Substitutions in an antibody Fv against bacterial thioredoxin

The target is bacterial thioredoxin: MVIKITSVEQFDELINKNKVLVDFYADWCPPCRMIAPILEDVAKEVNNGVVIAKVDVDAHGSIAGRYNIFSIPTMILFEKGKEVRKQVGILPKDRLIAFIG

The starting Fv, with heavy chain (HC) and light chain (LC) each numbered sequentially: VH: DVQLQESGPSLVKPSQTLSLTCSVTGDSITNDNWSWIRKFPGNRLEYMGFVTPRGKVFYNPSLKSRISITRDTSKNQYYLDLNSVTTEDTATYYCANTDDGYWGQGTLVTVSA VL: DIVLTQSPATLSVTPGNSVSLSCRASQSVFNFLHWYQQKSHESPRLLIKYASELVSGIPSRFSGSGSGTDFTLSINSVETEDFGMYFCQQTLTSMSTFGGGTKLEIK

All structures and binding changes here are computed predictions, not experimental observations.

Design 1 is LC F30K + LC Y50F, and predicted binding deteriorates sharply versus the starting Fv, our first running best. In CDR-L1, LC F30 lies against target M34 and I90, while LC Y50 in CDR-L2 only grazes target P30. The variant cannot be placed reliably on the target, so there are no new contacts to read. A charged lysine is a plausible misfit beside methionine and isoleucine, though the pair does not separate that from the loss of the tyrosine hydroxyl.

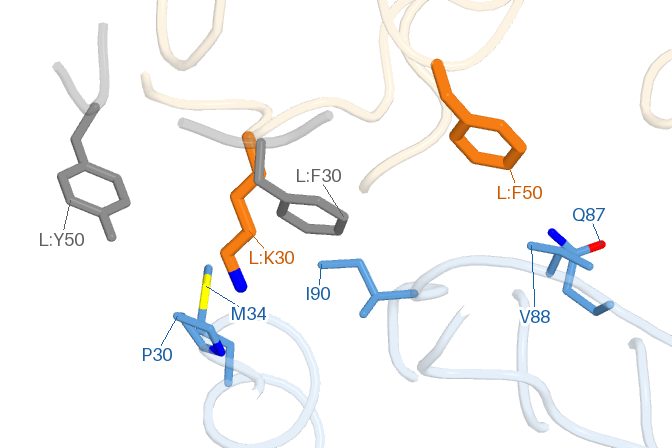
LC F30K + LC Y50F near target P30, M34 and I90, with old side chains in gray, new ones in orange and target residues in blue. The close-ups each come from a single predicted structure, whose polar contacts are dashed; the text goes by what most predictions agree on, which may be fewer bonds.

Design 2, the HC N33Y + LC M95H form, is predicted to perform far worse against the target than the running best. HC N33 in CDR-H1 rests on target W28. LC M95 in CDR-L3 touches target S71 and hydrogen bonds to it through its own backbone. Again no trustworthy complex emerges. Both substitutions bring rigid rings into the interface, so crowding is possible at either site.

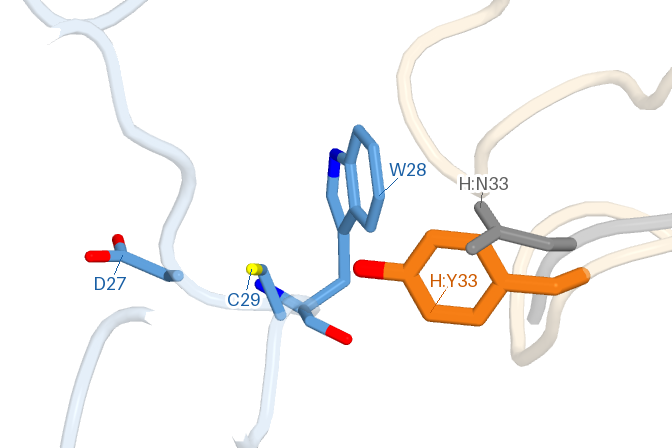
HC N33Y laid onto the earlier design's pose, beside target D27, W28 and C29.

Design 3 evaluates LC M95V alone, which badly hurts predicted binding. The methionine's contact with target S71 gives way to an uncertain binding mode. Valine is hydrophobic too, so hydrophobicity is apparently not enough here. The length and flexibility of methionine may matter, perhaps in supporting the loop.

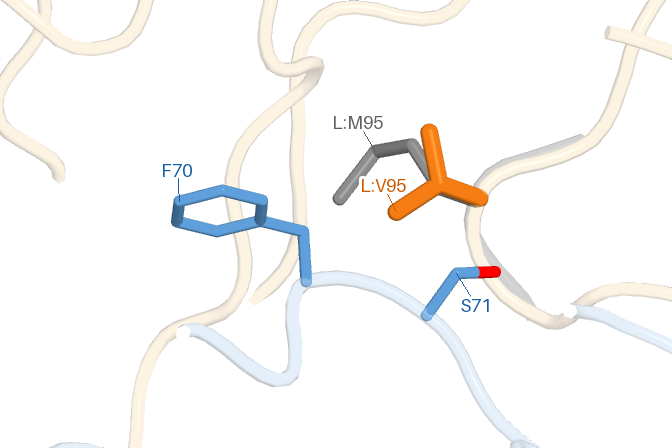
LC M95V with target F70 and S71.

With HC K56R + LC E53Q in place, design 4 is predicted to outbind the running best. HC K56 in CDR-H2 hardly reaches target D58, whereas the arginine hydrogen bonds to the D58 backbone and lies along target D58 and G61. Its guanidinium offers a broad, flat surface as well as hydrogen bond donors, which may suit this stretch. LC position 53 in CDR-L2 has no lasting target contact before or after. That makes the arginine the likelier contributor, although neither substitution is tested alone. Both carry forward in the new running best.

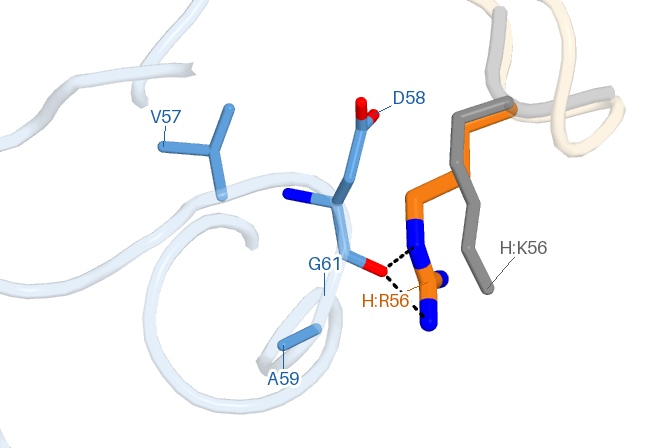
HC K56R with target V57, D58, A59 and G61.

What HC F58Q produces in design 5 is much weaker predicted binding. HC F58 in CDR-H2 sits against target V57 and F70, and with glutamine there the model finds no convincing way to dock the Fv. The likely problem is that a flexible polar amide is a poor stand-in for a phenyl ring on a hydrophobic patch.

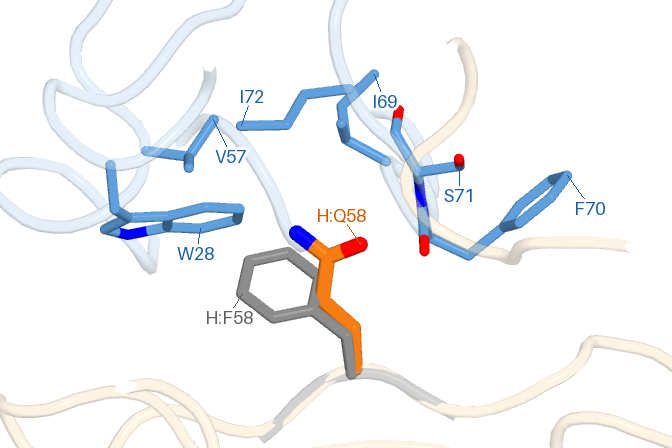
HC F58Q laid onto the earlier design's pose, near target V57, I69 and F70.

Engineered into the running best as design 6, LC M95A greatly loosens predicted binding. Alanine keeps both the backbone hydrogen bond and the contact with target S71, so the contacts do not explain the drop. Together with the valine result, it suggests that the methionine side chain does something shorter ones cannot, possibly filling space that holds CDR-L3 in shape.

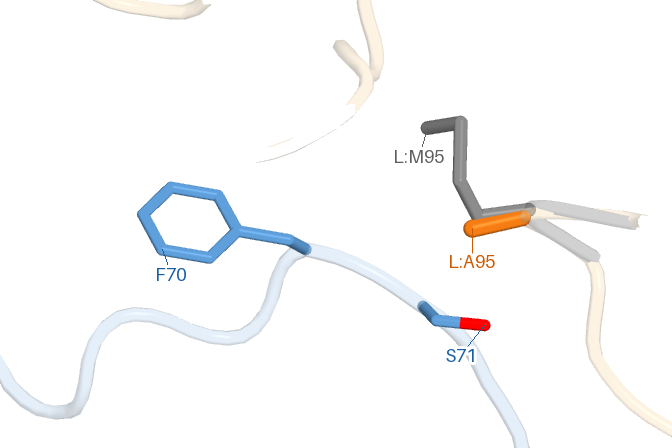
LC M95A with target F70 and S71.

Design 7 is HC F58W + LC F32L, and predicted binding falls far below the running best. The tryptophan keeps target V57 and F70 and spreads onto W28, I69, S71 and I72. In CDR-L1, LC F32 covers target P30, P31 and M34, but leucine reaches only M34. Elsewhere, LC F30 picks up target P92, LC L92 lies against target G89, and LC S94 gains a hydrogen bond to target S71. Aromatic rings stack well on prolines, so uncovering those two may be costly, but the bulky tryptophan could also be responsible. Either way, a wider footprint does not guarantee a better prediction.

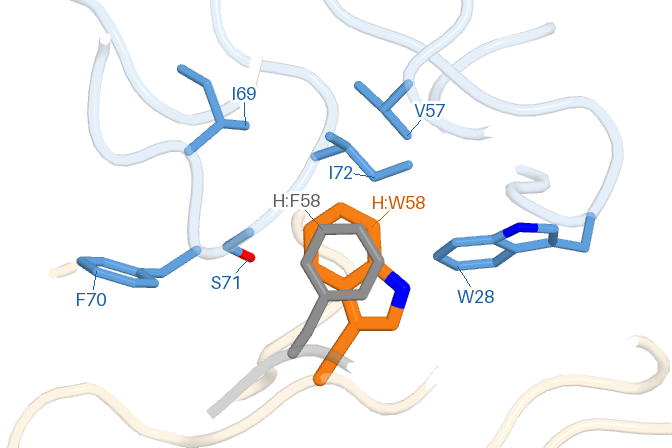
HC F58W with target W28, V57, I69, F70, S71 and I72.

Design 8, the HC N33S + HC F58L form, performs worse than the running best in the prediction. Serine only brushes target W28, where asparagine made proper contact, and leucine keeps target F70 but loses V57. HC P53 in CDR-H2 comes into contact with target W28, evidently without making up the difference. Both smaller side chains seem to leave target surface uncovered, and their effects cannot be separated.

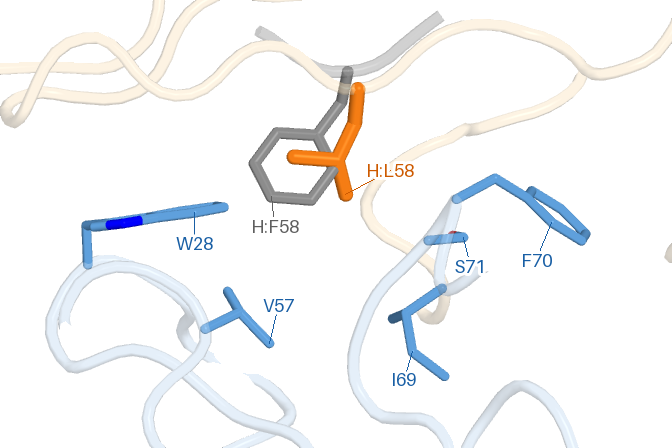
HC F58L with target W28, V57, I69 and F70.

Design 9 evaluates HC N33P, which helps predicted binding. Proline keeps the contact with target W28, and HC P53 joins it there, while LC S94 loses its own contact with that tryptophan. The HC P53 contact also appears in design 8, so it is no guarantee of a gain. My inference is that proline gives the indole a compact nonpolar face, fuller than serine and less bulky than tyrosine, and may stiffen CDR-H1 too. This becomes the running best.

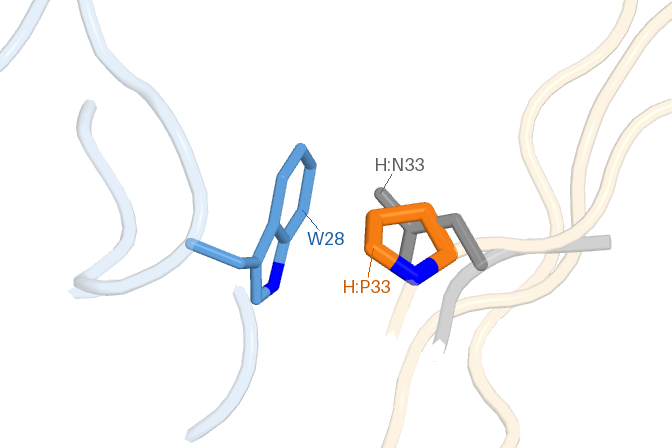
HC N33P against target W28.

With HC R56W + LC F30Y in place, design 10 is expected to bind more tightly than the running best. Tryptophan retains the hydrogen bond to the target D58 backbone and the contacts with D58 and G61, and extends to target S62. A positive charge therefore seems unnecessary here, since arginine and tryptophan share a flat surface and an NH donor. LC Y30 covers target M34 and I90 just as phenylalanine did, and LC M95 now also reaches target F70. Neither substitution can take sole credit, and both go into the new running best.

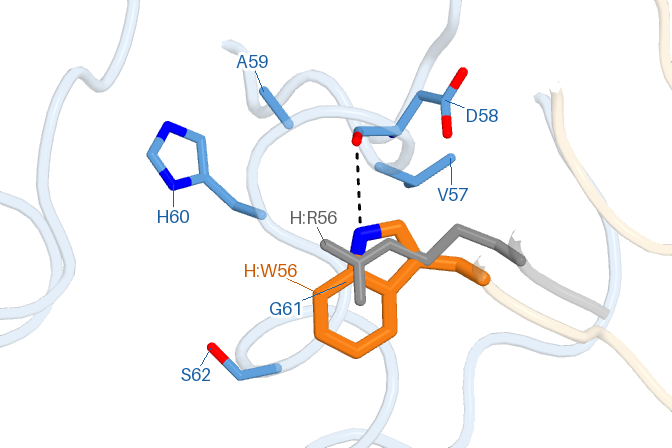
HC R56W with target D58, G61 and S62.

What LC T93M + LC M95I produces in design 11 is weaker predicted binding. In CDR-L3, LC M93 touches target V88 as the threonine did. Isoleucine at LC 95 keeps the contact and backbone hydrogen bond with target S71 but does not reach F70, while LC S94 gains a hydrogen bond to S71. The result fits a preference for methionine's long, unbranched side chain at LC 95, though the change at LC 93 may contribute.

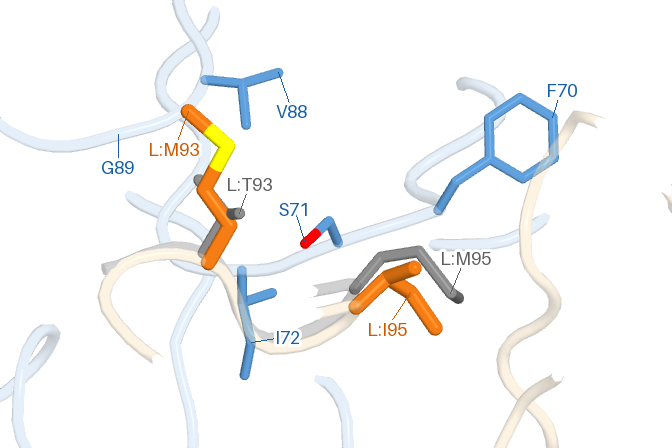
LC T93M + LC M95I with target F70, S71, I72 and V88.

Introduced into the running best as design 12, LC Y30I + LC S94A loosens predicted binding. Isoleucine still touches target M34 and I90. The backbone of LC 94 still hydrogen bonds to target S71 and to the I72 backbone, but alanine loses the serine's side-chain hydrogen bond to that backbone, along with its snug fit against I72. HC T52 also slips off target D58, and LC M95 off target F70. The missing hydroxyl is a reasonable suspect, although losing the ring at LC 30 could matter as well.

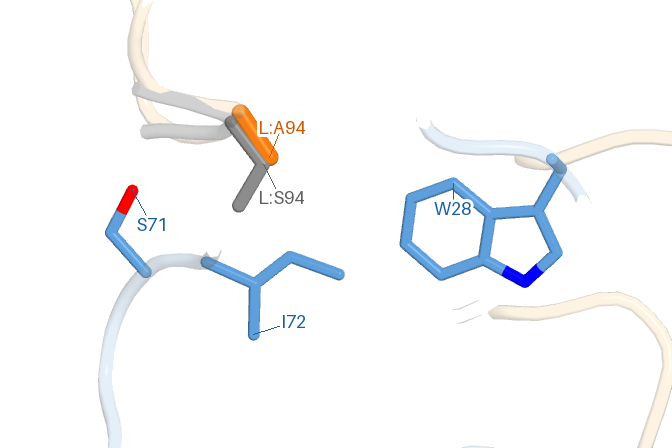
LC S94A with target W28, S71 and I72.

Design 13 is HC T52D, and predicted binding deteriorates steeply versus the running best. HC T52 in CDR-H2 nestles against target W28 and D58 and hydrogen bonds to D58. With aspartate, the placement of the Fv becomes unreliable. The probable reason is that a hydrogen bond donor has been replaced by a negative charge right beside the target's own carboxylate.

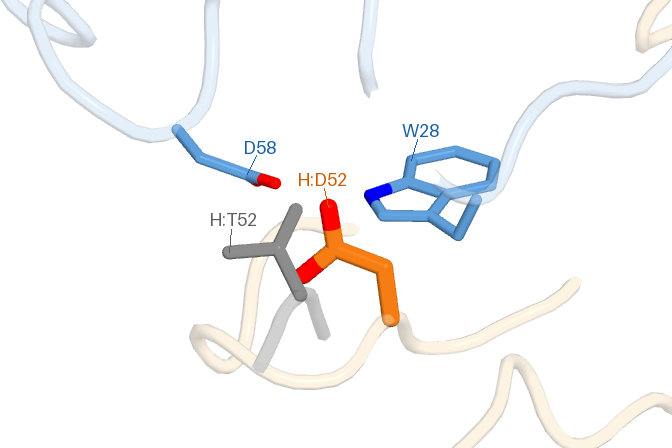
HC T52D with target W28 and D58.

Design 14, the HC R54Y + LC S94H form, is computed to perform far worse than the running best. Tyrosine at HC 54 in CDR-H2 keeps the backbone hydrogen bond and contact with target D58, but gives up a positive charge near that acid. Histidine at LC 94 keeps the backbone hydrogen bonds to target S71 and I72 and touches W28, yet like alanine it loses the side-chain interactions with I72. HC T52 no longer rests on target D58, and a new hydrogen bond from HC K64 to target N68 does not rescue the design. Either substitution could account for the drop.

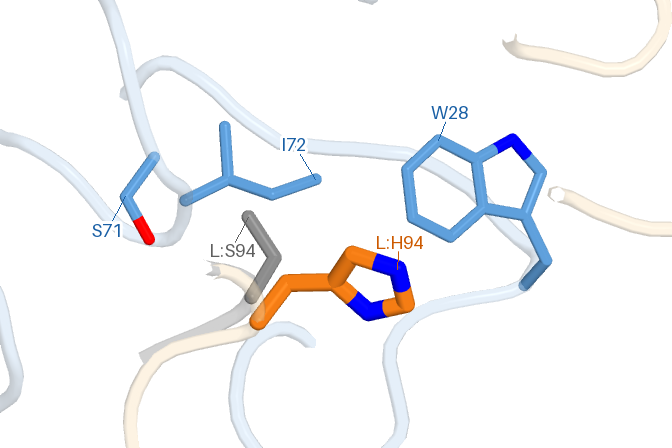
LC S94H with target W28, S71 and I72.

Design 15 evaluates HC F58W alone, which hurts predicted binding. In the running best, HC F58 contacts target V57, A64, I69 and F70. Tryptophan keeps all of these and adds target S71, but its neighbors lose ground: HC T52 comes away from target D58, HC W56 from target S62, and LC M95 from target F70. The larger ring may be nudging the surrounding interface out of place. Since glutamine and leucine also appear only in poorer designs, phenylalanine looks like the best fit of those tried.

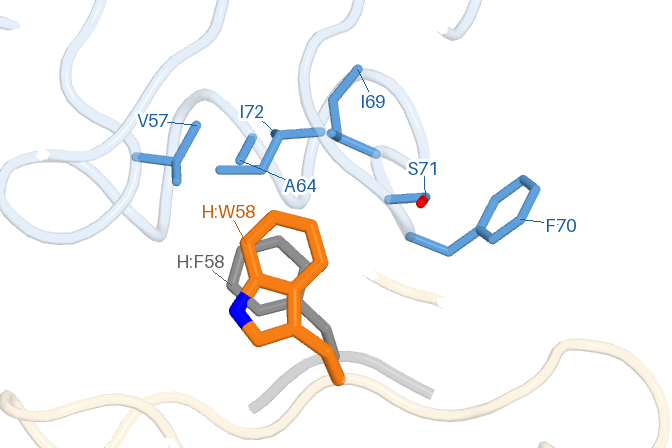
HC F58W with target V57, A64, I69, F70 and S71.

The overall best is design 10, which differs from the start by HC N33P + HC K56W + LC F30Y + LC E53Q. It is predicted to bind far better than the starting Fv, and its interface is modelled with confidence.

Its sequence is: VH: DVQLQESGPSLVKPSQTLSLTCSVTGDSITNDPWSWIRKFPGNRLEYMGFVTPRGWVFYNPSLKSRISITRDTSKNQYYLDLNSVTTEDTATYYCANTDDGYWGQGTLVTVSA VL: DIVLTQSPATLSVTPGNSVSLSCRASQSVYNFLHWYQQKSHESPRLLIKYASQLVSGIPSRFSGSGSGTDFTLSINSVETEDFGMYFCQQTLTSMSTFGGGTKLEIK

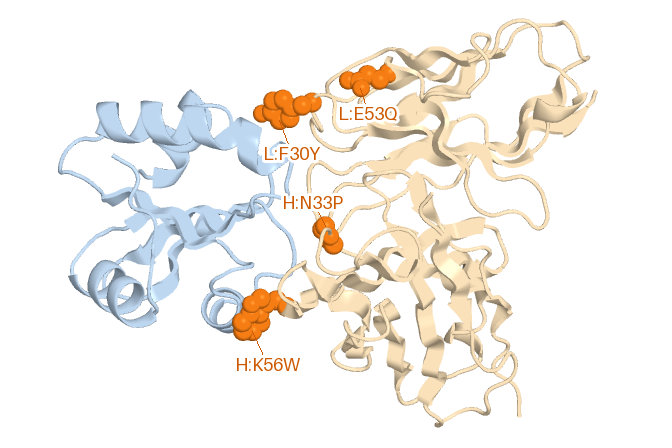
The whole final complex, with the target in pale blue, the binder in pale orange and the side chains that differ from the start as orange spheres.

For this target, the predictions favor a close-fitting, mostly nonpolar surface with a few well-placed hydrogen bond donors. Target W28 is enclosed by HC P33, F50, T52 and P53, and proline is the best residue tried at HC 33. Around target D58, they favor threonine at HC 52 and a large, flat donor at HC 56, with HC R54 retained. The patch formed by target V57, A64, I69 and F70 prefers phenylalanine at HC 58, with framework residue HC P61 also touching target F70.

On the light chain, the predictions favor aromatic rings at LC 30 and LC 32 over target P30, P31, M34 and I90, and a small hydroxyl at LC 94 to meet the target I72 backbone. The evidence for these comes from paired substitutions, so it is less firm than the case for methionine at LC 95, beside target F70 and S71. LC L92 and T93 complete the interface at target I90 and V88. What the predictions disfavor is an acid beside target D58, charged or polar replacements for the rings on the hydrophobic patches, shorter side chains at LC 95, and extra bulk that adds contacts at the expense of its neighbors.